The surface covered by the binder is helical, and it mixes charged side chains with small residues, aliphatic groups and a tryptophan. It belongs to a DUF4265 domain-containing protein from Archangium, and the sequence shown may be just one domain of that protein. Every structure and effect described here is computed, and none comes from a binding measurement.

Target: MSQVKLRVPGESKEEVLSVQELGPNRYRLLSAPLWVPGLAAEDEFELSDAEPRGFRILKSGGNLCIWFRMPPEVAEKHELVVDALDGGLEWIGGRLDGKAGSAFSFTLAASVDRPVYAKAFDGAVARVPGSSWKISNV

Starting design, an 84-residue minibinder: MSEEDLEEIDEEKLLEFLSPKQRKLYKEFVKIKLKVTKKKGKPFKLKRKDVKQFLGYLAENGAGITEEELKEVRDFLEELLEKN

The predicted pose of the binder on its target:
Amino acid sequence: MSQVKLRVPGESKEEVLSVQELGPNRYRLLSAPLWVPGLAAEDEFELSDAEPRGFRILKSGGNLCIWFRMPPEVAEKHELVVDALDGGLEWIGGRLDGKAGSAFSFTLAASVDRPVYAKAFDGAVARVPGSSWKISNV
Amino acid sequence: MSEEDLEEIDEEKLLEFLSPKQRKLYKEFVKIKLKVTKKKGKPFKLKRKDVKQFLGYLAENGAGITEEELKEVRDFLEELLEKN
């Protein structure tokens, strides 16, 4: 199990991502990133200084990375919303991959129709004022 | 009494706790769970591992079910699982 660091757009920090090393400069992402857009679990990629994002996808893993965000000041009191969201997504093969304070990332097969998973995420947003969700890797 | 009995939810107590709307959703959840696990026709026993899925089902399919209601259900289920 290896790690790579990628720059978070618009910020001076990096996100540490867990990867499987497949060969020289070839990695498979193991979990949905919290901050770096454009990658999803099981994507195979290489690091590249020539790319504005610092990486180039070599092979899609077939997954969506979905971000759920809520205002930091209310995150603690809405922990159940995230647990229920995770539980609801299990029916369609989804999972919660990342959590940091008020930021959450989920993995779901890209083959699942949007209305199916949007129902769950829209419900979570309805329960938490100021929250939002988006697909970060398409 | 086996350790398996300590992991199972007392279904009668759960049904008494749930509102009529939540009870309908619970029964729907049970049908789906039995179908997916290929145990159709067998008694369903809600276990600790099923709690998150049930709460997610309520959240998605229970129009008007509030976060406070979900919390009450979650807390009651945890109490039932923590018997003794």
């Amino acid at each position: 199990m290896s790690q790579v660091k990628l720059r978070v757009p618009g910020e001076s920090k990096e996100e540490v991502l867990s990867v499987q090393e497949l060969g020289p400069n070839r990695y498979r992402l193991l979990s949905a990133p919290l901050w770096v857009p454009g990658l999803a679990a099981e994507d195979e990629f290489e690091l590249s200084d020539a790319e504005p994002r610092g990486f180039r996808i070599l092979k899609s893993g077939g997954n969506l990375c979905i971000w759920f965000r809520m205002p930091p000041e209310v995150a603690e009191k809405h922990e159940l919303v995230v647990d229920a969201l995770d539980g609801g997504l299990e029916w369609i093969g989804g999972r919660l991959d990342g959590k940091a304070g008020s930021a959450f990332s989920f993995t779901l097969a890209a083959s699942v129709d949007r209305p199916v998973y949007a129902k769950a995420f829209d419900g979570a947003v309805a329960r938490v004022p100021g929250s939002s969700w988006k697909i970060s890797n398409v | 009494m086996s350790e398996e009995d300590l992991e199972e939810i007392d279904e009668e107590k759960l049904l008494e706790f749930l509102s009529p709307k939540q009870r309908k959703l619970y029964k729907e959840f049970v049908k789906i769970k039995l179908k997916v696990t290929k145990k159709k026709g067998k008694p369903f026993k809600l276990k600790r591992k099923d709690v998150k899925q049930f709460l997610g089902y309520l959240a998605e399919n229970g129009a008007g079910i509030t976060e406070e209601e979900l919390k009450e259900v979650r807390d009651f289920l945890e109490e039932l699982l923590e018997k003794n």

Helix 2 of the binder lays F29, I32 and K33 against the target's W91. Helix 3 runs past the target's D86, G87 and E90 and reaches K119, A120 and R127, while helix 4 meets the target's H78, L80 and V81. Binder residues discussed below are numbered 74 or lower, and target residues 77 or higher. Each mutant is built on and compared with the template, the best design so far.

E60N + K71R is a better predicted binder than the starting design. In helix 3, N60 keeps the glutamate's contact with the target's A120 and adds a backbone hydrogen bond to K119. In helix 4, K71 only grazes the target's L80, whereas R71 rests on it and hydrogen-bonds to the backbone of K77, plausibly helped by the reach of its guanidinium group. Either mutation could account for the gain, and both are carried into the new template.

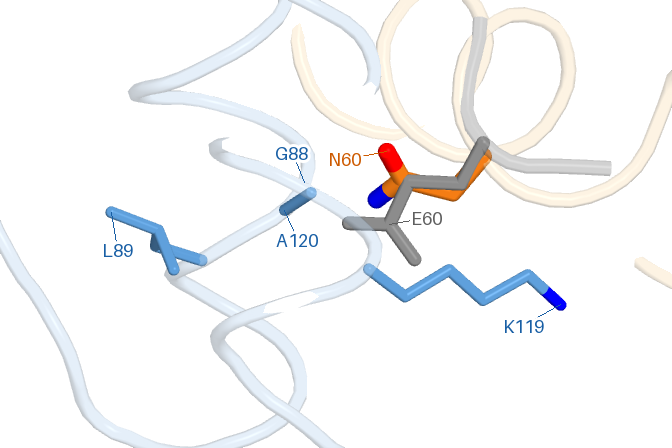
E60N near the target's K119 and A120, with the old side chain gray, the new one orange and target residues blue. Only one of the repeated predictions is pictured each time, with dashes for its possible hydrogen bonds; the text goes by what most predictions agree on, which may be fewer bonds.

F29W + E67K is predicted to bind far worse. The larger ring at 29, in helix 2, still lies against the target's W91, and K67 in helix 4 keeps the glutamate's contacts with H78 and V81. Elsewhere, R71 loses its bond to K77, and the binder's Q53 stops leaning on E90. Added bulk or a reversed charge near the target's basic residues may shift the fit, although the mutated positions show little change.

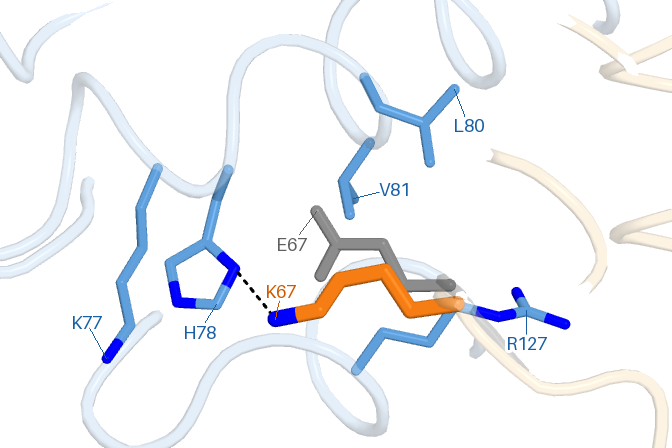
E67K with the target's K77, H78, V81 and R127.

Q53R + R71I is a poorer predicted binder. In helix 3, R53 turns the glutamine's hydrogen bond with the target's E90 into a salt bridge, and the binder's K52 pairs with E90 too. I71 still touches L80, but its hydrocarbon side chain cannot bond to the K77 backbone. The binder's R74 also loses a salt bridge with E79, and K33 leaves W91. The new ion pairs apparently fail to offset these losses.

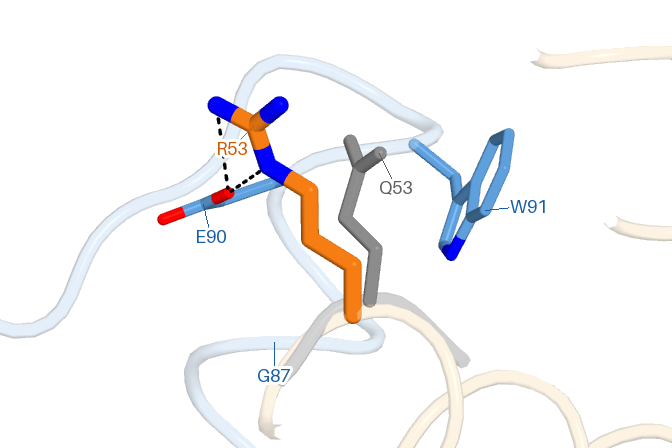
Q53R with the target's G87, E90 and W91.

N60D + E67M is predicted to destabilize the complex severely. D60 makes the same contacts as the asparagine. M67 gives up the hydrogen bond to the target's H78 and settles against L80, V81 and R127, while at E90 the binder's Q53 loses its hydrogen bond and K52 gains a salt bridge. The cause could be the repositioned side chain at 67 or the charge restored at 60.

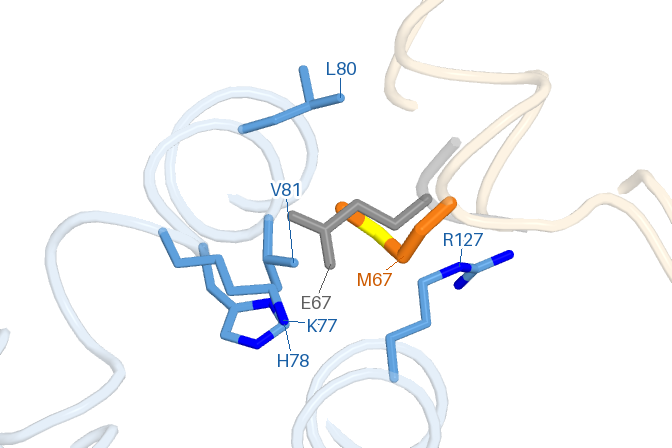
E67M among the target's H78, L80, V81 and R127.

K52G + E67A is far less likely to bind, by the model. No reliable placement emerges, so only the old contacts can be read. K52 lies along the target's D83, D86 and G87 and forms a salt bridge with D86, and E67 engages H78 and V81. Both side chains are cut back at once, and glycine may also loosen helix 3.

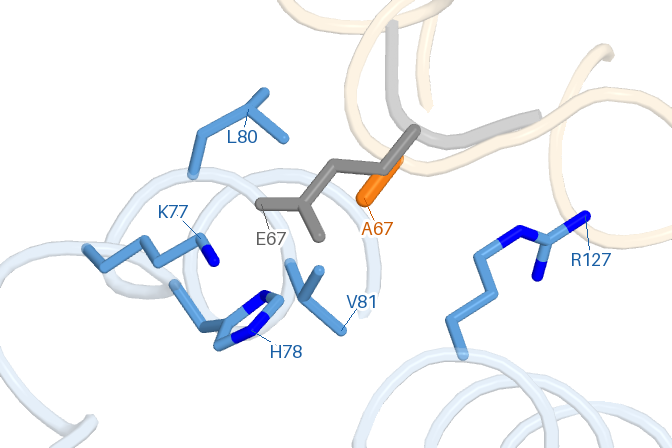
E67A with the target's H78, L80 and V81.

E4K + I32E is predicted to bind better. Position 4, in a loop, has no lasting contact with the target in either form. E32 in helix 2 sits against W91 as the isoleucine does, and Q53 loses its hydrogen bond to E90. These contacts do not explain the improvement. Both mutations join the template.

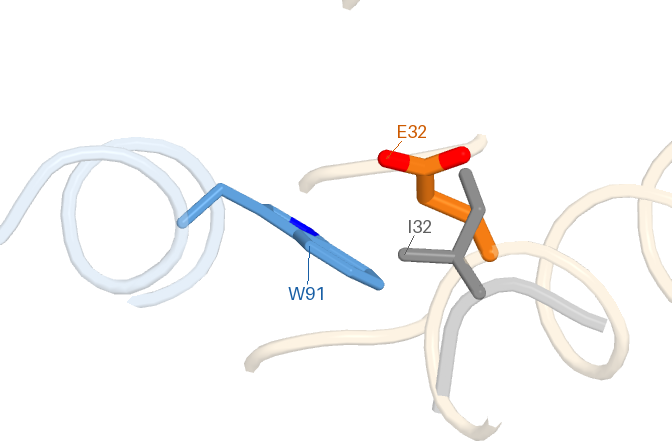
I32E beside the target's W91.

Q53A + I65V is predicted to be neutral. Alanine drops the glutamine's packing against the target's E90 and W91 but keeps the backbone hydrogen bond to W91, and K52 eases away from D86 and G87 without losing its salt bridge. In the loop after helix 3, V65 preserves the backbone bond to R127. Main-chain bonds can survive a change of side chain, which may explain the tolerance. The template stays as it is.

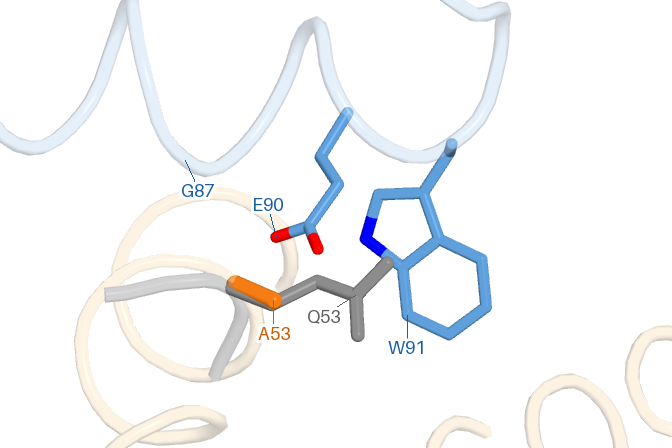
Q53A with the target's G87, E90 and W91.

With F17Y + K33M, predicted binding is essentially unchanged. Neither ring at 17, in helix 1, makes steady contact with the target. M33 takes over the lysine's place against W91, suggesting that this contact uses the hydrocarbon part of the side chain and has little need of its charge.

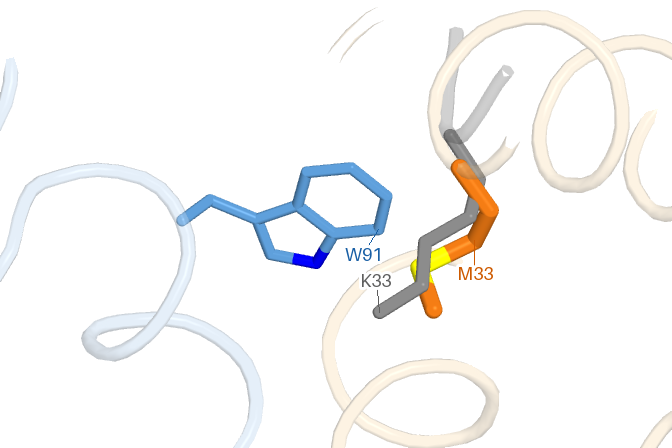
K33M beside the target's W91.

V36K + R74Y is about as likely to bind as the template, by the model. In helix 2, the longer K36 reaches the target's W91, which valine only brushes. In helix 4, Y74 keeps the contact with L80 but forfeits the salt bridge to E79. R71 also loses its bond to K77, and K52 its close fit against D86 and G87. Either the added packing compensates, or these contacts are dispensable in this setting.

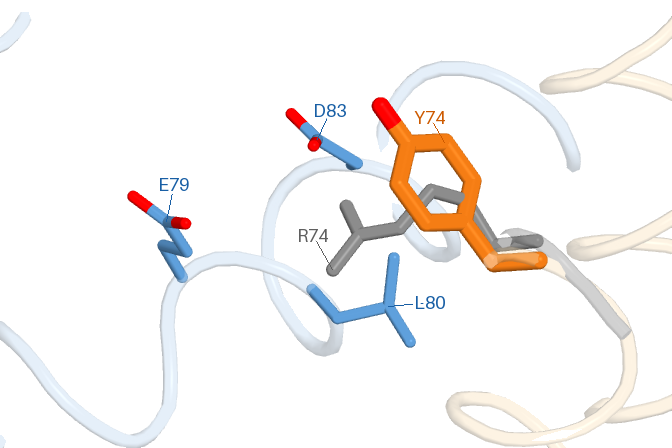
R74Y with the target's E79, L80 and D83.

G56Y + R71F is a far poorer predicted binder, and its position on the target is uncertain. In the template, G56 of helix 3 just skims the target's A84, G87 and G88, where the close approach of the helices probably leaves no room for a ring. Phenylalanine at 71 also cannot supply the arginine's hydrogen bond to K77 or the salt bridge it makes with E79 in this template. Either problem might be enough.

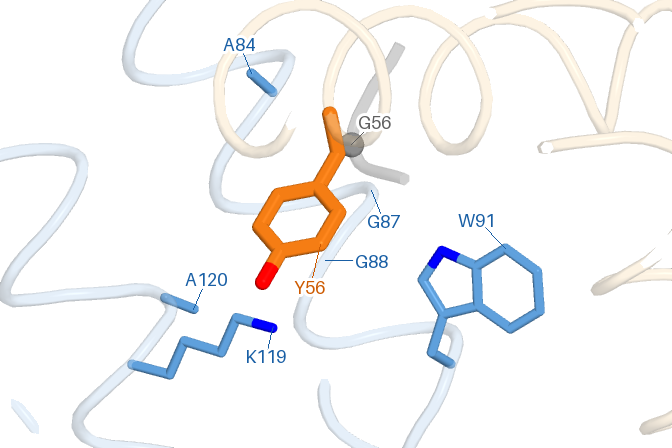
G56Y facing the target's A84, G87 and G88.

E32Q + L34E makes no appreciable difference to predicted binding. Q32 stays against the target's W91, position 34 in helix 2 remains out of steady contact, and Q53 loses its backbone bond to W91. A negative charge at 32 therefore seems unnecessary.

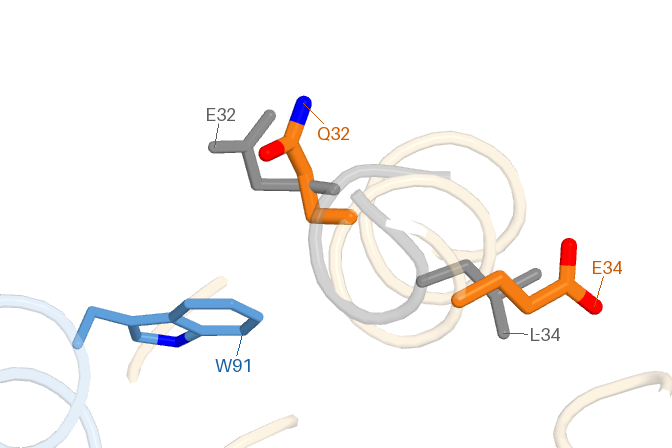
E32Q + L34E near the target's W91.

The mutations L70Y + R71Q are predicted to be strongly deleterious. The model finds no dependable arrangement for this complex. L70 in helix 4 lightly touches the target's L80 and R127, and tyrosine may crowd that space. Glutamine at 71 can donate hydrogen bonds, but it is shorter than arginine and has no charge to pair with E79.

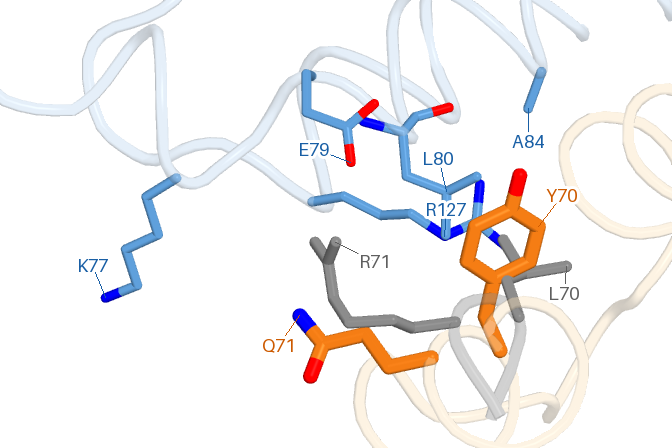
L70Y + R71Q laid onto the template's pose, near the target's K77, E79, L80 and R127.

E67S + R71Y is predicted to bind much worse. S67 loses the target's H78 and V81 and only grazes R127. Y71 retains the contact with L80 but neither polar link, to K77 or E79. R74 loses its salt bridge as well, K52 its packing on D86, and Q53 its backbone bond to W91. Helix 4 is thus stripped of its polar attachments, a likely reason for the decline.

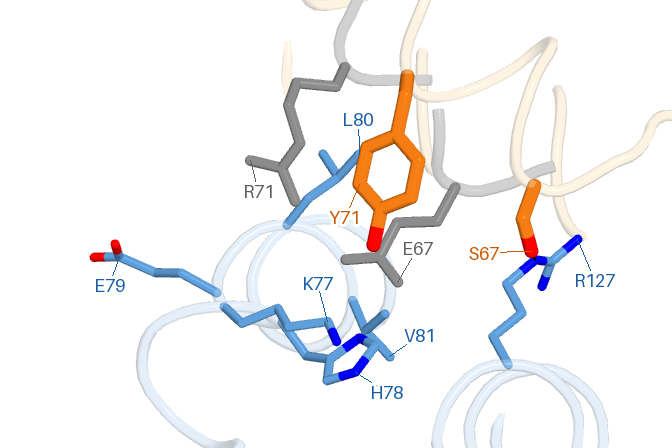
E67S + R71Y with the target's K77, H78, E79, L80 and V81.

For F29M + E67A, the predicted effect is neutral. M29 replaces the ring against the target's W91, while A67 loses the H78 hydrogen bond and makes only glancing contacts. R71 loses its salt bridge and K52 some packing, but the binder's L55 now meets A84 and R74 pairs with D83. E67 is evidently not indispensable, so the earlier losses involving it may owe much to the accompanying mutations or to the particular replacement. The template is retained.

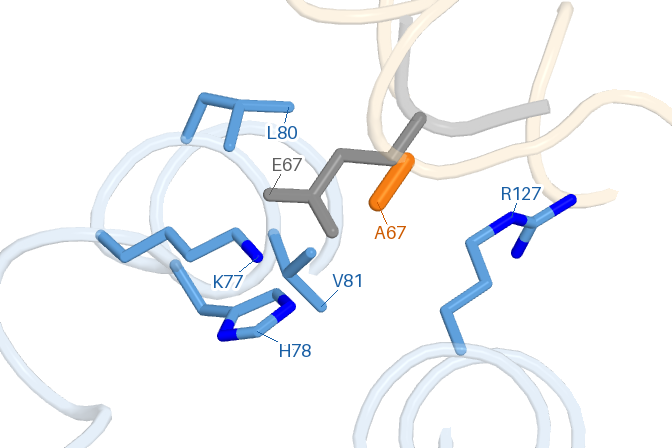
E67A near the target's H78, L80, V81 and R127.

A59V + R71I is less likely to bind, by the model. V59 in helix 3 keeps the backbone bond to the target's R127 and adds packing against it and G123. The binder's G62 gains a backbone bond to R127, Q53 trades its bond to W91 for one to E90, and N60 touches K119 without bonding to it. I71 keeps only L80, and R74 parts from E79. Both mutants containing R71I fare worse, which points to the missing arginine without isolating it.

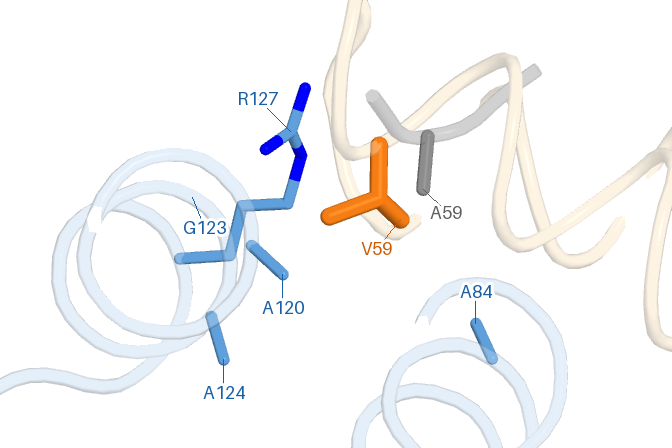
A59V with the target's A120, G123 and R127.

K52Y + R74W is predicted to destabilize the complex greatly, and no convincing pose is found. The mutations remove the salt bridges to the target's D86 and E79 and put bulky rings in their place. Since tyrosine at 74 is tolerated in another mutant, suspicion falls on the loss of K52, though the larger tryptophan could contribute.

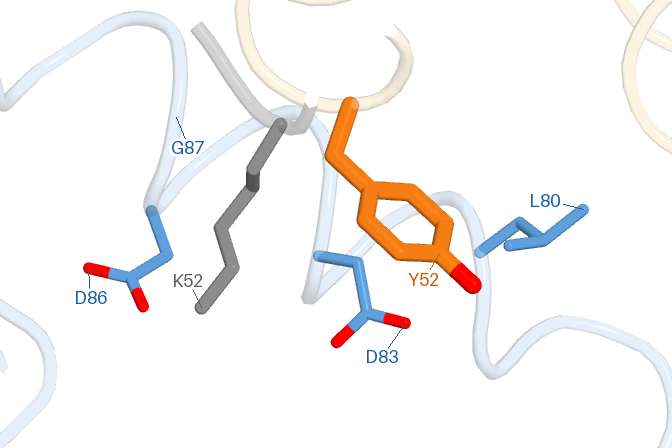
K52Y with the target's D83, D86 and G87.

Q53F + Y57L is a much poorer predicted binder. F53 lies against the target's G87 and E90 and no longer touches or bonds to W91. L57, also in helix 3, still meets W91 as the tyrosine does. K52 loses its packing on D86, and both R71 and R74 lose E79. A rigid ring at 53, or a lost one at 57, may shift the binder enough to disturb helix 4.

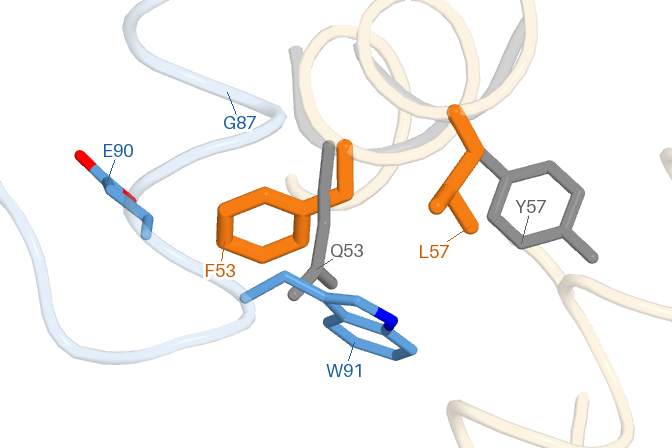
Q53F + Y57L with the target's G87, E90 and W91.

The best design overall carries E4K + I32E + E60N + K71R. It is a far better predicted binder than the starting design, and its interface is modelled with confidence.

Final design: MSEKDLEEIDEEKLLEFLSPKQRKLYKEFVKEKLKVTKKKGKPFKLKRKDVKQFLGYLANNGAGITEEELREVRDFLEELLEKN

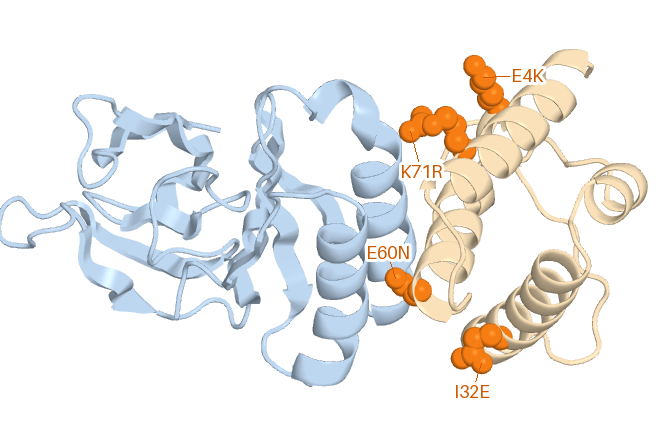
The whole final complex, with the target pale blue, the binder pale orange and the side chains that differ from the start as orange spheres.

Because the mutations come in pairs, the preferences of single positions remain inferences. The predictions favor long, basic side chains facing the target's acidic helical surface. Arginine at binder position 71 can lie on L80 while reaching the K77 backbone and E79, and lysine at 52 pairs with D86. Every mutant that replaces either residue is predicted to bind worse. R74 and E67 support helix 4, but each can be exchanged in at least one combination.

Around the target's W91, the predictions favor keeping the indole covered by binder positions 29, 32, 33 and 57, with some freedom of chemistry. Phenylalanine or methionine serves at 29, glutamate or glutamine at 32, and lysine or methionine at 33, while tyrosine is the safer choice at 57. Glutamine or alanine suits 53. Toward the target's K119 and R127, the favored arrangement uses backbone hydrogen bonds from 59, 60 and 65, with asparagine at 60.

The predictions argue for keeping glycine at 56, where the helices approach closely, and against new aromatic bulk at 52, 53, 56, 70 or 71. They also discourage tryptophan at 29 or 74, aspartate at 60, and lysine or methionine at 67, at least in the pairings tried. Above all, they favor preserving the charged contacts of helices 3 and 4 over exchanging them for hydrophobic packing.